Student: How does a small helical binder hold a surface where acidic side chains and exposed backbone sit among greasy patches? That is the problem at this site on the bleomycin resistance protein from Pseudomonadota.

The target sequence is: MSGDRLPAGGFAALVPELDVFDLDRSLAFWRDGLGFAVAYARPEDGFVYLEQDGVQVMLNRVNGNWSVGPLEPPLGRGLNLQITVATLEPVLAALAALDWPLFRDVHDAWYRVGAVAVGVRQVLVQDPDGYLVRFCEALGTRARDPALTPGGPASSP

The starting minibinder, 64 residues long, is: MHMSKRLRRLLLSGLEFLVEDYKAHLQAWKDSGGDPKYGLNEESAKQLEKYIANLEASVAKLRQ

A model of the two together, with the target as the first chain:
Amino acid sequence: MSGDRLPAGGFAALVPELDVFDLDRSLAFWRDGLGFAVAYARPEDGFVYLEQDGVQVMLNRVNGNWSVGPLEPPLGRGLNLQITVATLEPVLAALAALDWPLFRDVHDAWYRVGAVAVGVRQVLVQDPDGYLVRFCEALGTRARDPALTPGGPASSP
Amino acid sequence: MHMSKRLRRLLLSGLEFLVEDYKAHLQAWKDSGGDPKYGLNEESAKQLEKYIANLEASVAKLRQ
Repeated sequence: MSGDRLPAGGFAALVPELDVFDLDRSLAFWRDGLGFAVAYARPEDGFVYLEQDGVQVMLNRVNGNWSVGPLEPPLGRGLNLQITVATLEPVLAALAALDWPLFRDVHDAWYRVGAVAVGVRQVLVQDPDGYLVRFCEALGTRARDPALTPGGPASSP
Repeated sequence: MHMSKRLRRLLLSGLEFLVEDYKAHLQAWKDSGGDPKYGLNEESAKQLEKYIANLEASVAKLRQ
């Protein structure tokens, strides 16, 4: 699982780097629990680069370099990471195996995008530092439903 | 998947961290009389209470 390689397919154009209080604790969740692979790491710097199916996430043990103010748990307030997966079942099975609670149970949401509605099936979970992750399985698009009203569920594609 | 004792302790510490923070957050919102600056309203506070209970249940399982 750990490696000394570039991410498959090269670096993504956007990669979140998460400051974490305990790198081993974060790896217990992301790597050991959810099955993210380590592309490369600098353990002496408290840094790990993770990937899974095109998703890329960096973990950084807090050292002040990226801090824009005091870090107070839960971290990532006002931010969530939407991670698209082929299906939710492996994520749900992994979280159940960890006895890890969901922030929000699995649910479907349909959102207007112009003339169509776009659907996702999603689940929300926090990592050990509180970073909110929204795992989404695409349900596709359909013709606009007159029953959809402005101000539907807060989630977005 | 069968968790090692080390993995269980690490995950437990993450959950305990969240429980403590969210209990304090919910209490502060209640003490404020529902001030929206805490990012809660009556419905989301109920959801947070359920989430705290789920976190506590997970903590209890991992502590054995």

Tutor: It lays two helices against the site, combining nonpolar packing with hydrogen bonds and charge pairing. All the structures and binding outcomes here come from a computer model, and none is measured.

Student: The first round is K61R, in the binder's second helix, where lysine rests against target D99. What happens?

Tutor: The change is predicted to be helpful, and this variant becomes the current lead. R61 forms a salt bridge with D99, probably because arginine's longer reach and broad charged tip meet the carboxylate more easily.

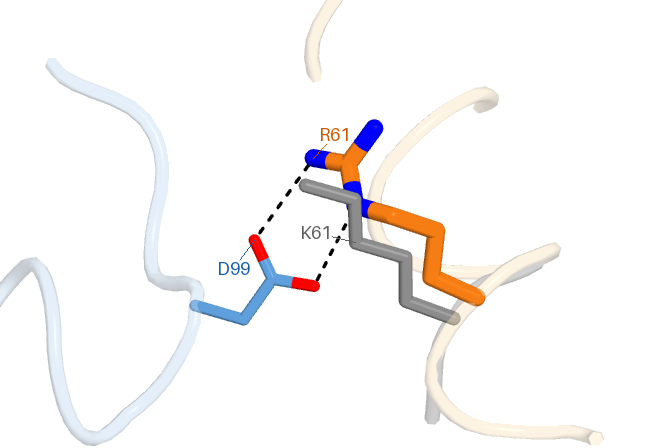
K61R beside target D99, with the old side chain gray, the new one orange and target residues blue. Only one of the repeated predictions is pictured each time, with dashes for its possible hydrogen bonds; the description keeps to bonds found in a majority of the models.

Student: What about R61D, which puts an acid in place of that bridge to target D99?

Tutor: It comes out as harmful in the prediction, so R61 stays. The model cannot place this binder with confidence, which leaves repulsion between the two acids as only a plausible explanation.

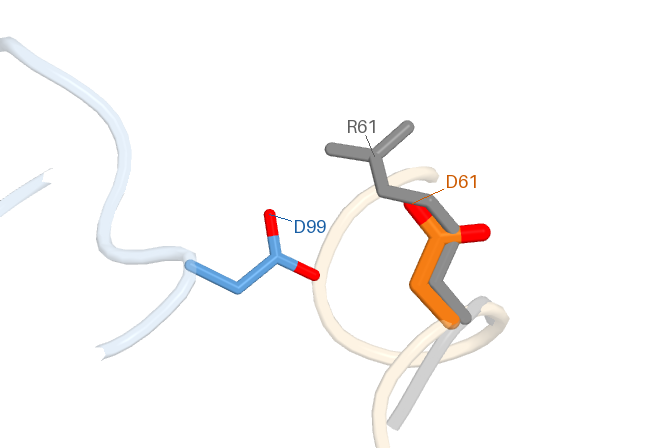
R61D, shown with target D99.

Student: In the first helix, binder S13 hydrogen bonds to target R25. How does S13E fare?

Tutor: It is predicted to be harmless but brings no gain, so the current lead stands. The glutamate lies near target D22, whose matching charge may cancel any attraction to R25.

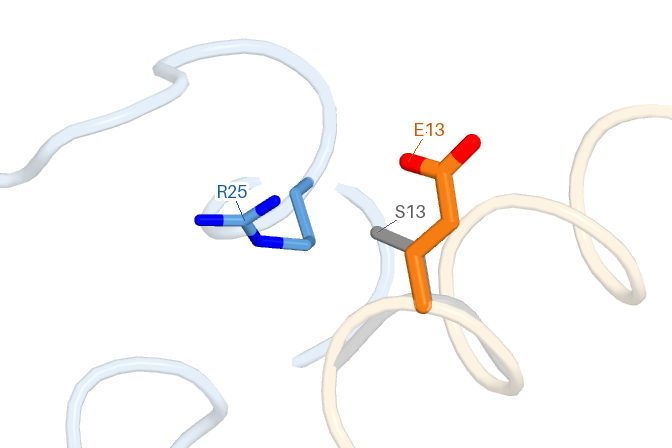
S13E, shown with target R25.

Student: Binder L18 only grazes target W100 and the stretch from Q126 to G130. What does L18R do?

Tutor: The model finds it very helpful, and R18 joins R61 in the current lead. The arginine hydrogen bonds to the backbone of target D127 and P128, likely satisfying carbonyl oxygens that leucine cannot. Elsewhere, binder N54 gains a bond to the backbone of target L102, while binder F17 and D21 lose contact with target P73.

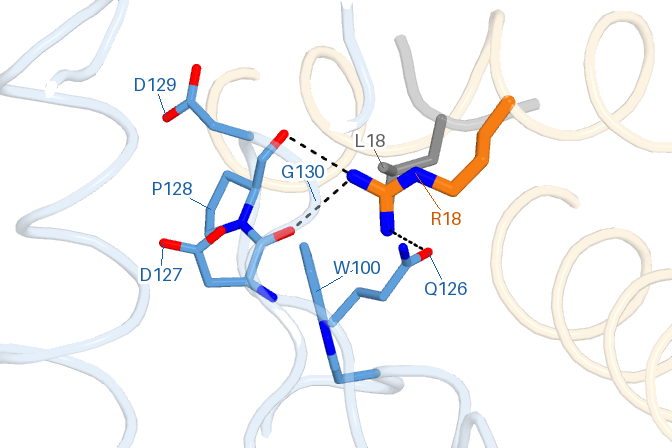
L18R among target W100, Q126, D127, P128, D129 and G130.

Student: With R18 present, binder R61 both packs against target D99 and pairs with its charge. What does R61D do in this setting?

Tutor: Here it is predicted to be very harmful. D61 sits close to D99, so an attraction has presumably become a repulsion. Binder R8 picks up a salt bridge to D99, but that does not rescue the design.

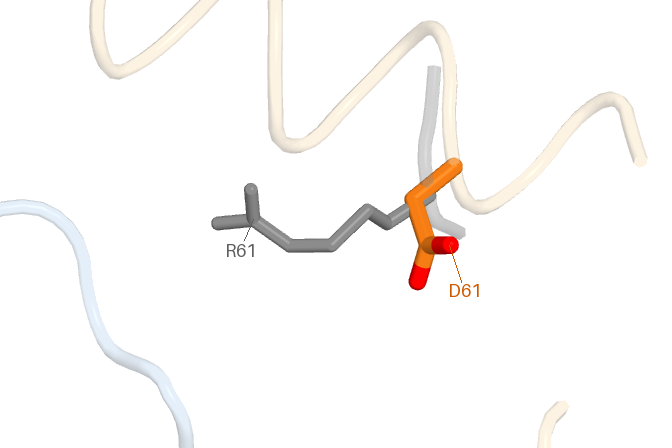
R61D, with the old binder overlaid on the new pose.

Student: And R61Y, exchanging that same partner of target D99 for an aromatic ring?

Tutor: That too is very harmful in the model. Tyrosine still lies against D99 but cannot form a salt bridge, and binder N54 loses its bond to the target backbone. Taken together, the variants at 61 suggest a need for a well-placed positive charge.

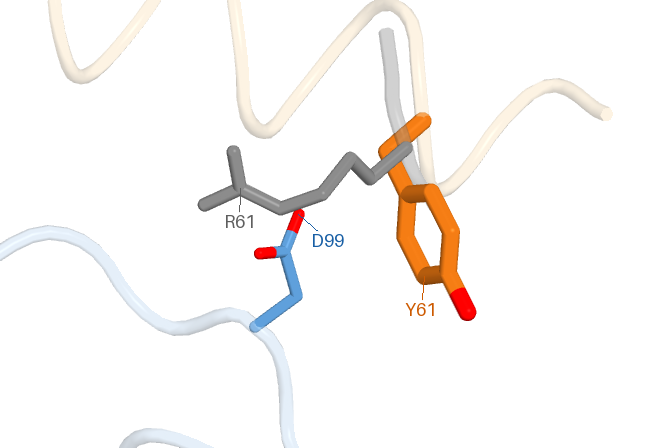
R61Y next to target D99.

Student: The next round is N54Y. In the current lead, this asparagine bonds to the backbone of target L102.

Tutor: A strongly harmful effect is predicted, so N54 is kept. The ring packs against target P101 and L102, but the hydrogen bond is gone. A small polar group probably fits this stretch of backbone better than a bulky ring.

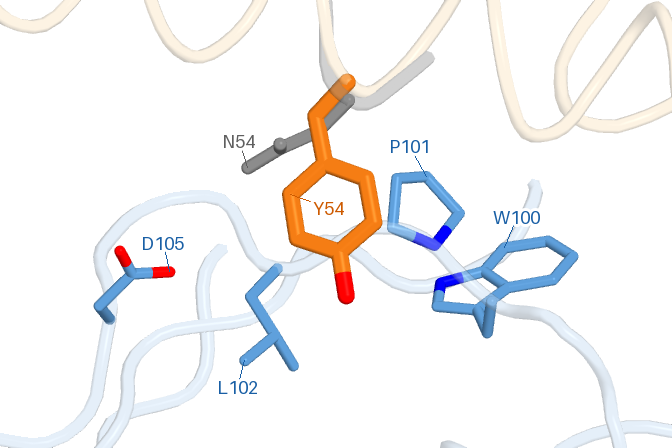
N54Y with target W100, P101, L102 and D105.

Student: Binder G14 has only glancing contact with target R25 and P128. What comes of G14Q?

Tutor: It is predicted to be harmful and is left behind. Glutamine reaches both residues, but binder L10 loses target A28 and binder L11 loses target L98. The added side chain may prop the helix away from the surface.

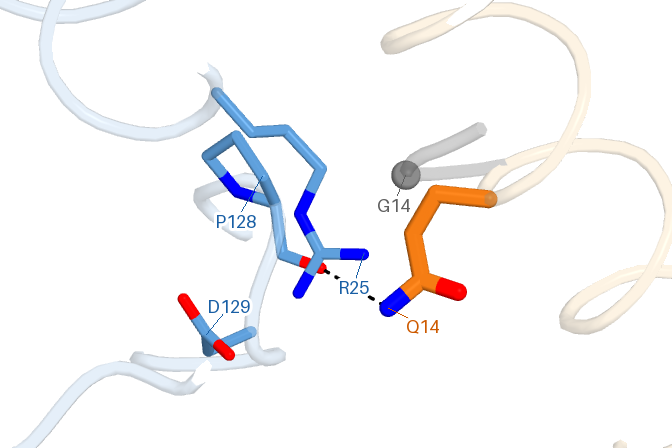
G14Q near target R25, P128 and D129.

Student: Binder M3, in the opening loop, leans on target L98. What about M3D?

Tutor: The prediction is neutral, and the current lead is unchanged. Aspartate makes no lasting contact with the target, which suggests that the methionine's packing contributes little.

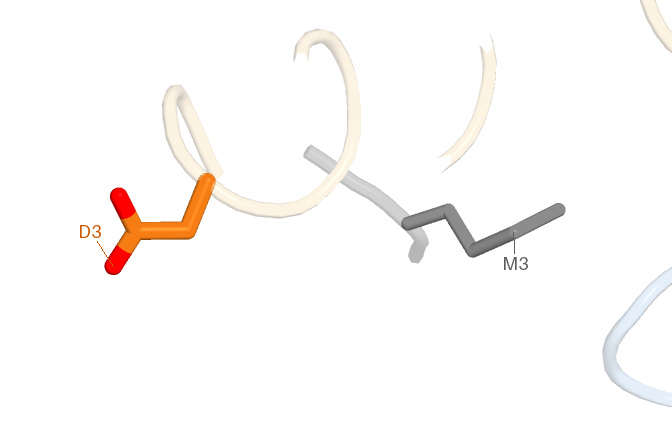
M3D, with the old binder superimposed on the new pose.

Student: R18A shortens the side chain that bonds to the backbone of target D127 and P128. What follows?

Tutor: The computed effect is very harmful. Alanine has no stable contact with the target, presumably because it lacks both the reach and the hydrogen bond donors of arginine.

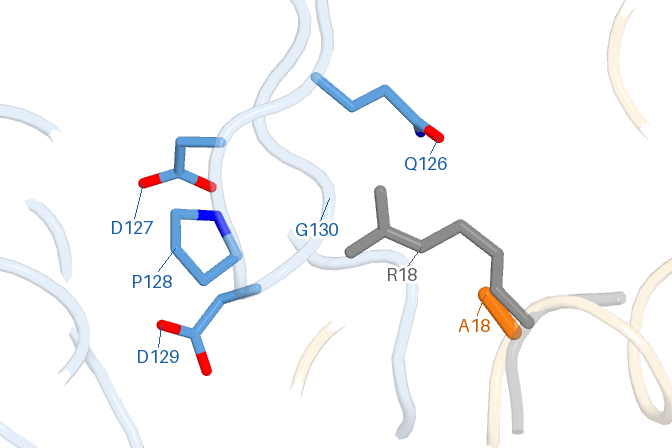
R18A facing target Q126 through G130.

Student: Binder L55 sits against target P101. How does L55W compare?

Tutor: It is predicted to be highly harmful, so leucine stays. Tryptophan still touches P101, and the contacts do not explain the drop. The larger ring may simply be hard to accommodate.

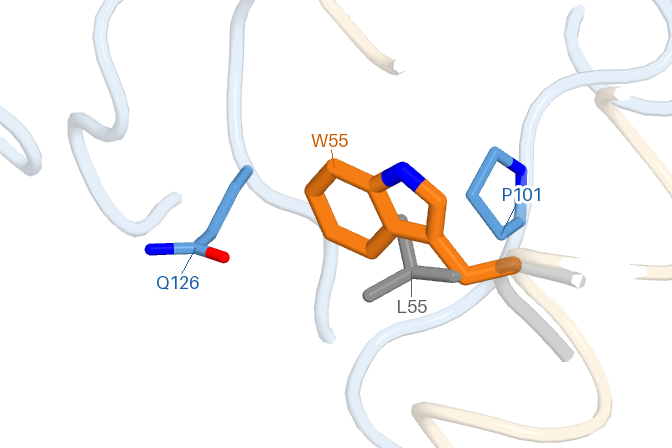
L55W with target P101 and Q126.

Student: Back at binder R18, with its bonds to target D127 and P128, what does R18G give?

Tutor: A harmful result, according to the model. Glycine makes no dependable contact, and although binder F17 gains packing on target P73 and P74, that apparently cannot replace the arginine's bonds. R18 remains.

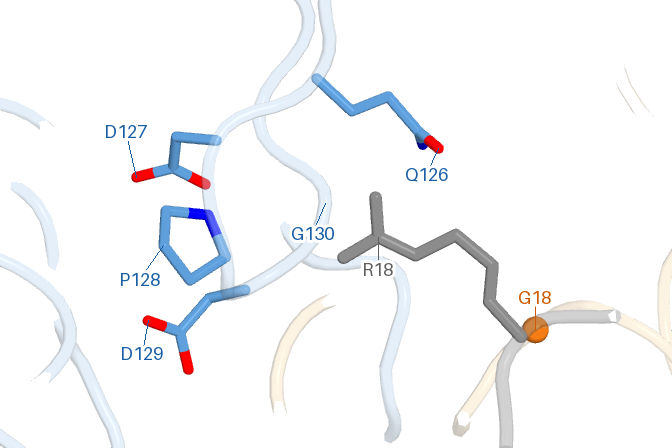
R18G facing target Q126 through G130.

Student: Binder S58 hydrogen bonds to the backbone of target D99 and touches target P101. What happens with S58Y?

Tutor: The change is predicted to be very harmful and is not kept. Tyrosine bonds to the backbone of target L98 and packs along D99, W100 and P101, but binder L10 and L11 lose target A28, and L11 also loses L98. Bulk on the second helix seems to unseat the first.

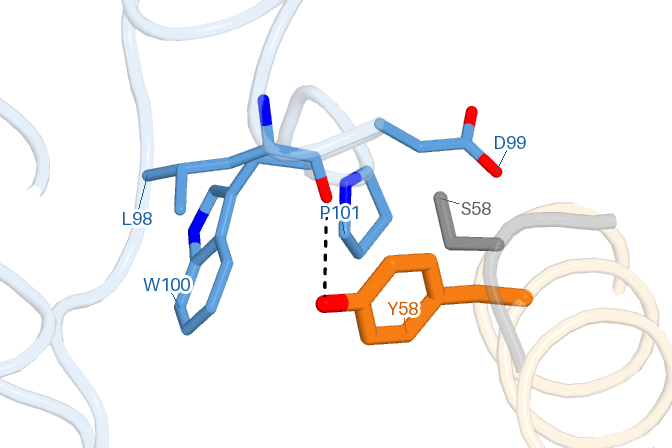
S58Y alongside target L98, D99, W100 and P101.

Student: Binder L11 nestles among target A28, L98 and W100. And L11M?

Tutor: Harmless in the prediction, with no advantage, so the current lead keeps leucine. Methionine touches the same three residues, suggesting that this greasy patch accepts either side chain.

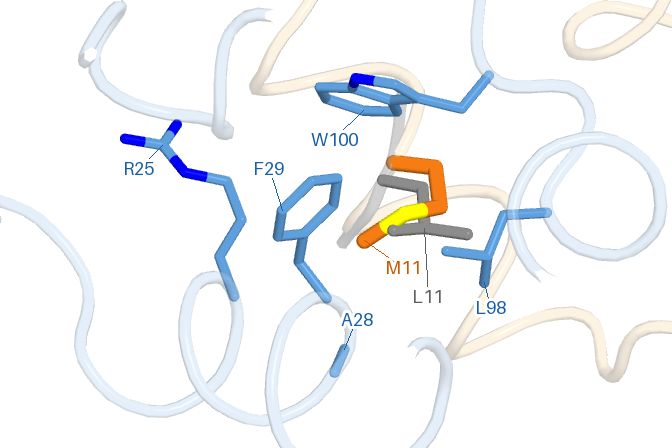
L11M among target R25, A28, F29, L98 and W100.

Student: Binder Y51 packs against target P101, L102, F103 and Q126, and hydrogen bonds to Q126. What does Y51W do?

Tutor: The model rates it as very harmful. Tryptophan keeps all those partners and a bond to Q126, so the contacts offer no explanation. A poorer fit of the larger ring is one possibility.

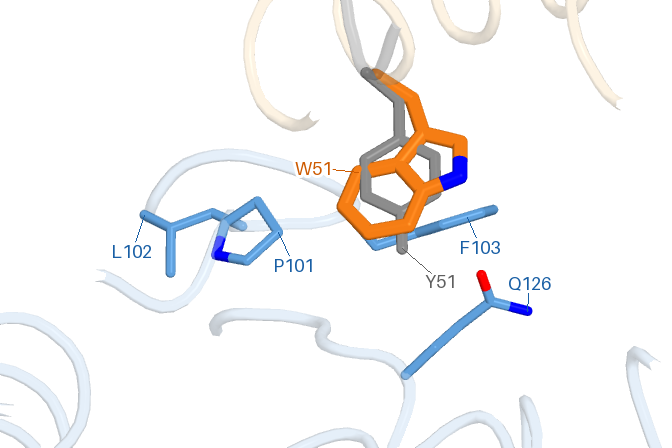
Y51W against target P101, L102, F103 and Q126.

Student: Binder Y22 also hydrogen bonds to target Q126. How does Y22N turn out?

Tutor: It is predicted to be helpful, and N22 enters the current lead. Asparagine keeps the bond to Q126, while binder F17 regains target F21 and P73 and binder S13 bonds to target R25. There are losses too, including the bonds from binder R18 to target D127 and binder N54 to target L102. The shorter side chain may let the first helix settle more favorably.

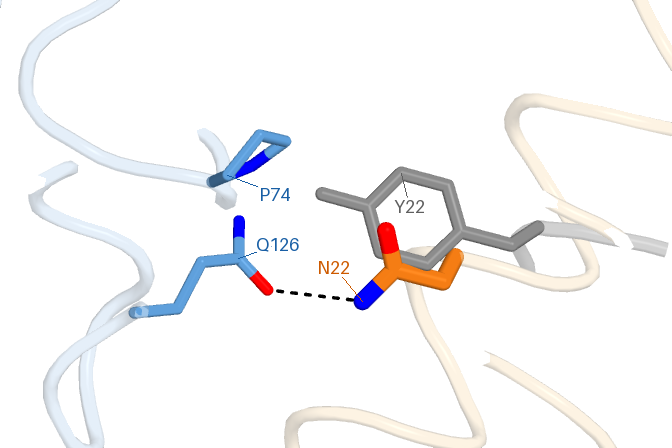
Y22N with target P74 and Q126.

Student: In this current lead, binder Y51 still covers target P101 to F103 and bonds to target Q126. What about Y51R?

Tutor: The predicted effect is harmful, so tyrosine stays. Arginine retains only F103. Binder N22 also loses its bond to Q126, and binder K50 its salt bridge to target D105. With tryptophan also faring poorly, the site seems to prefer tyrosine's particular shape.

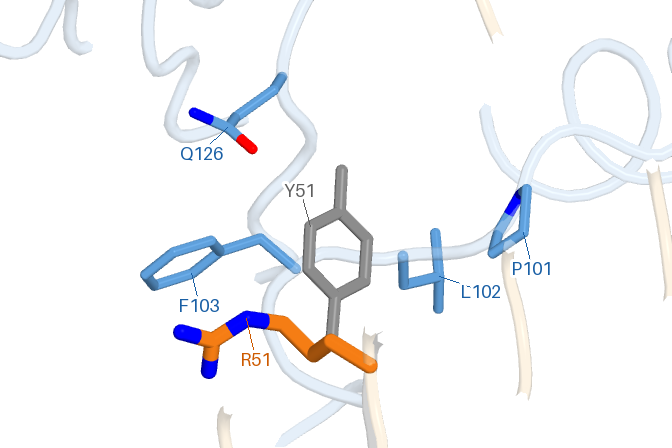
Y51R against target P101, L102, F103 and Q126.

Student: What does M3Q do, where the methionine rests on target L98?

Tutor: It is modelled as harmless, without enough difference to be carried forward. Glutamine bonds to the backbone of target A97, while binder M1 loses its contact there. Again, this position appears tolerant.

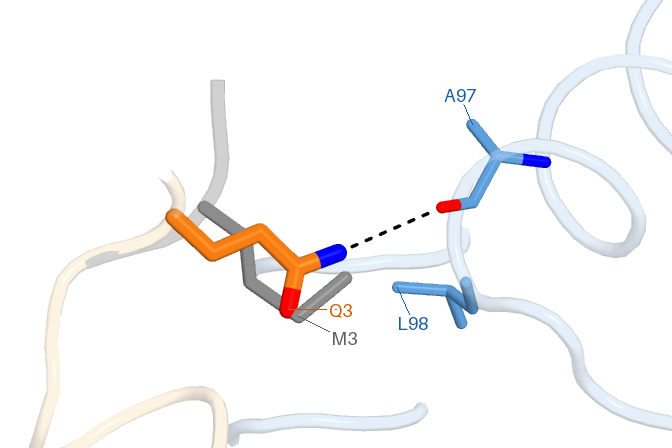
M3Q near target A97 and L98.

Student: And N22L, replacing the asparagine that bonds to target Q126?

Tutor: That is predicted to be harmful. Leucine only brushes Q126, and the bridge from binder K50 to target D105 disappears. Since leucine is close to asparagine in size, the polar group probably matters as well as compactness.

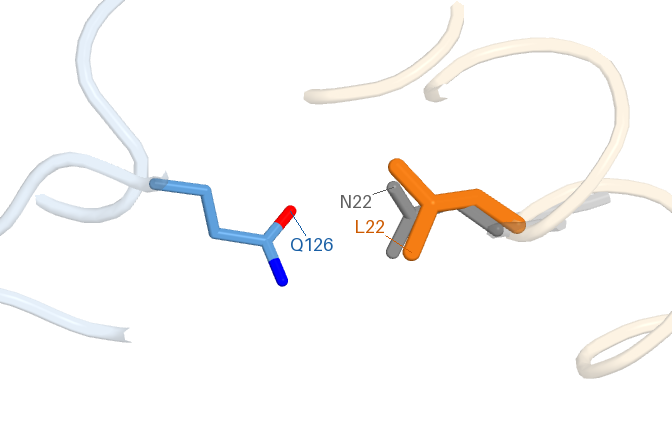
N22L beside target Q126.

Student: Which design ranks highest overall?

Tutor: The one combining K61R, L18R and Y22N. It is predicted to bind far better than the starting design, and its interface is modelled with confidence.

Its sequence is: MHMSKRLRRLLLSGLEFRVEDNKAHLQAWKDSGGDPKYGLNEESAKQLEKYIANLEASVARLRQ

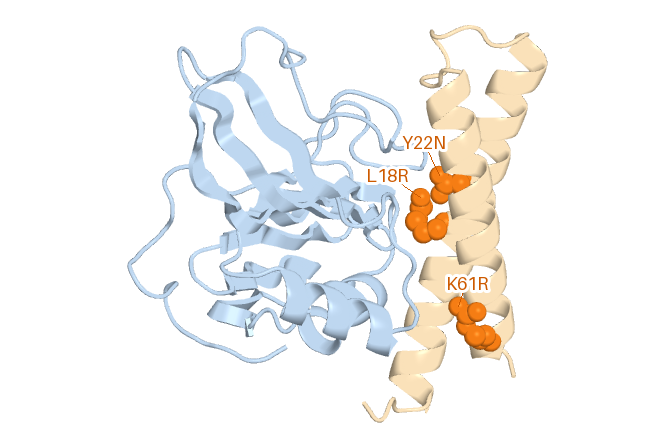
The whole final complex, with the target pale blue, the binder pale orange and the side chains that differ from the start as orange spheres.

Student: So what does this target want from a binder?

Tutor: The predictions favor two arginines on the binder with different jobs: R18 donates hydrogen bonds to the target backbone around P128, and R61 pairs with target D99. They favor tyrosine at binder position 51, lying across target P101 to F103, and a compact polar residue at 22, both bonding to target Q126. Binder position 11 suits a medium-sized nonpolar side chain against target A28, L98 and W100, while positions 3 and 13 tolerate the changes tried.

They disfavor an acid or an aromatic ring at binder position 61, a short or nonpolar residue at 18, leucine at 22, and tryptophan or arginine at 51. They also argue against added bulk at binder G14, N54, L55 and S58, where a larger side chain can touch as much of the target, or more, and still give a poorer predicted fit.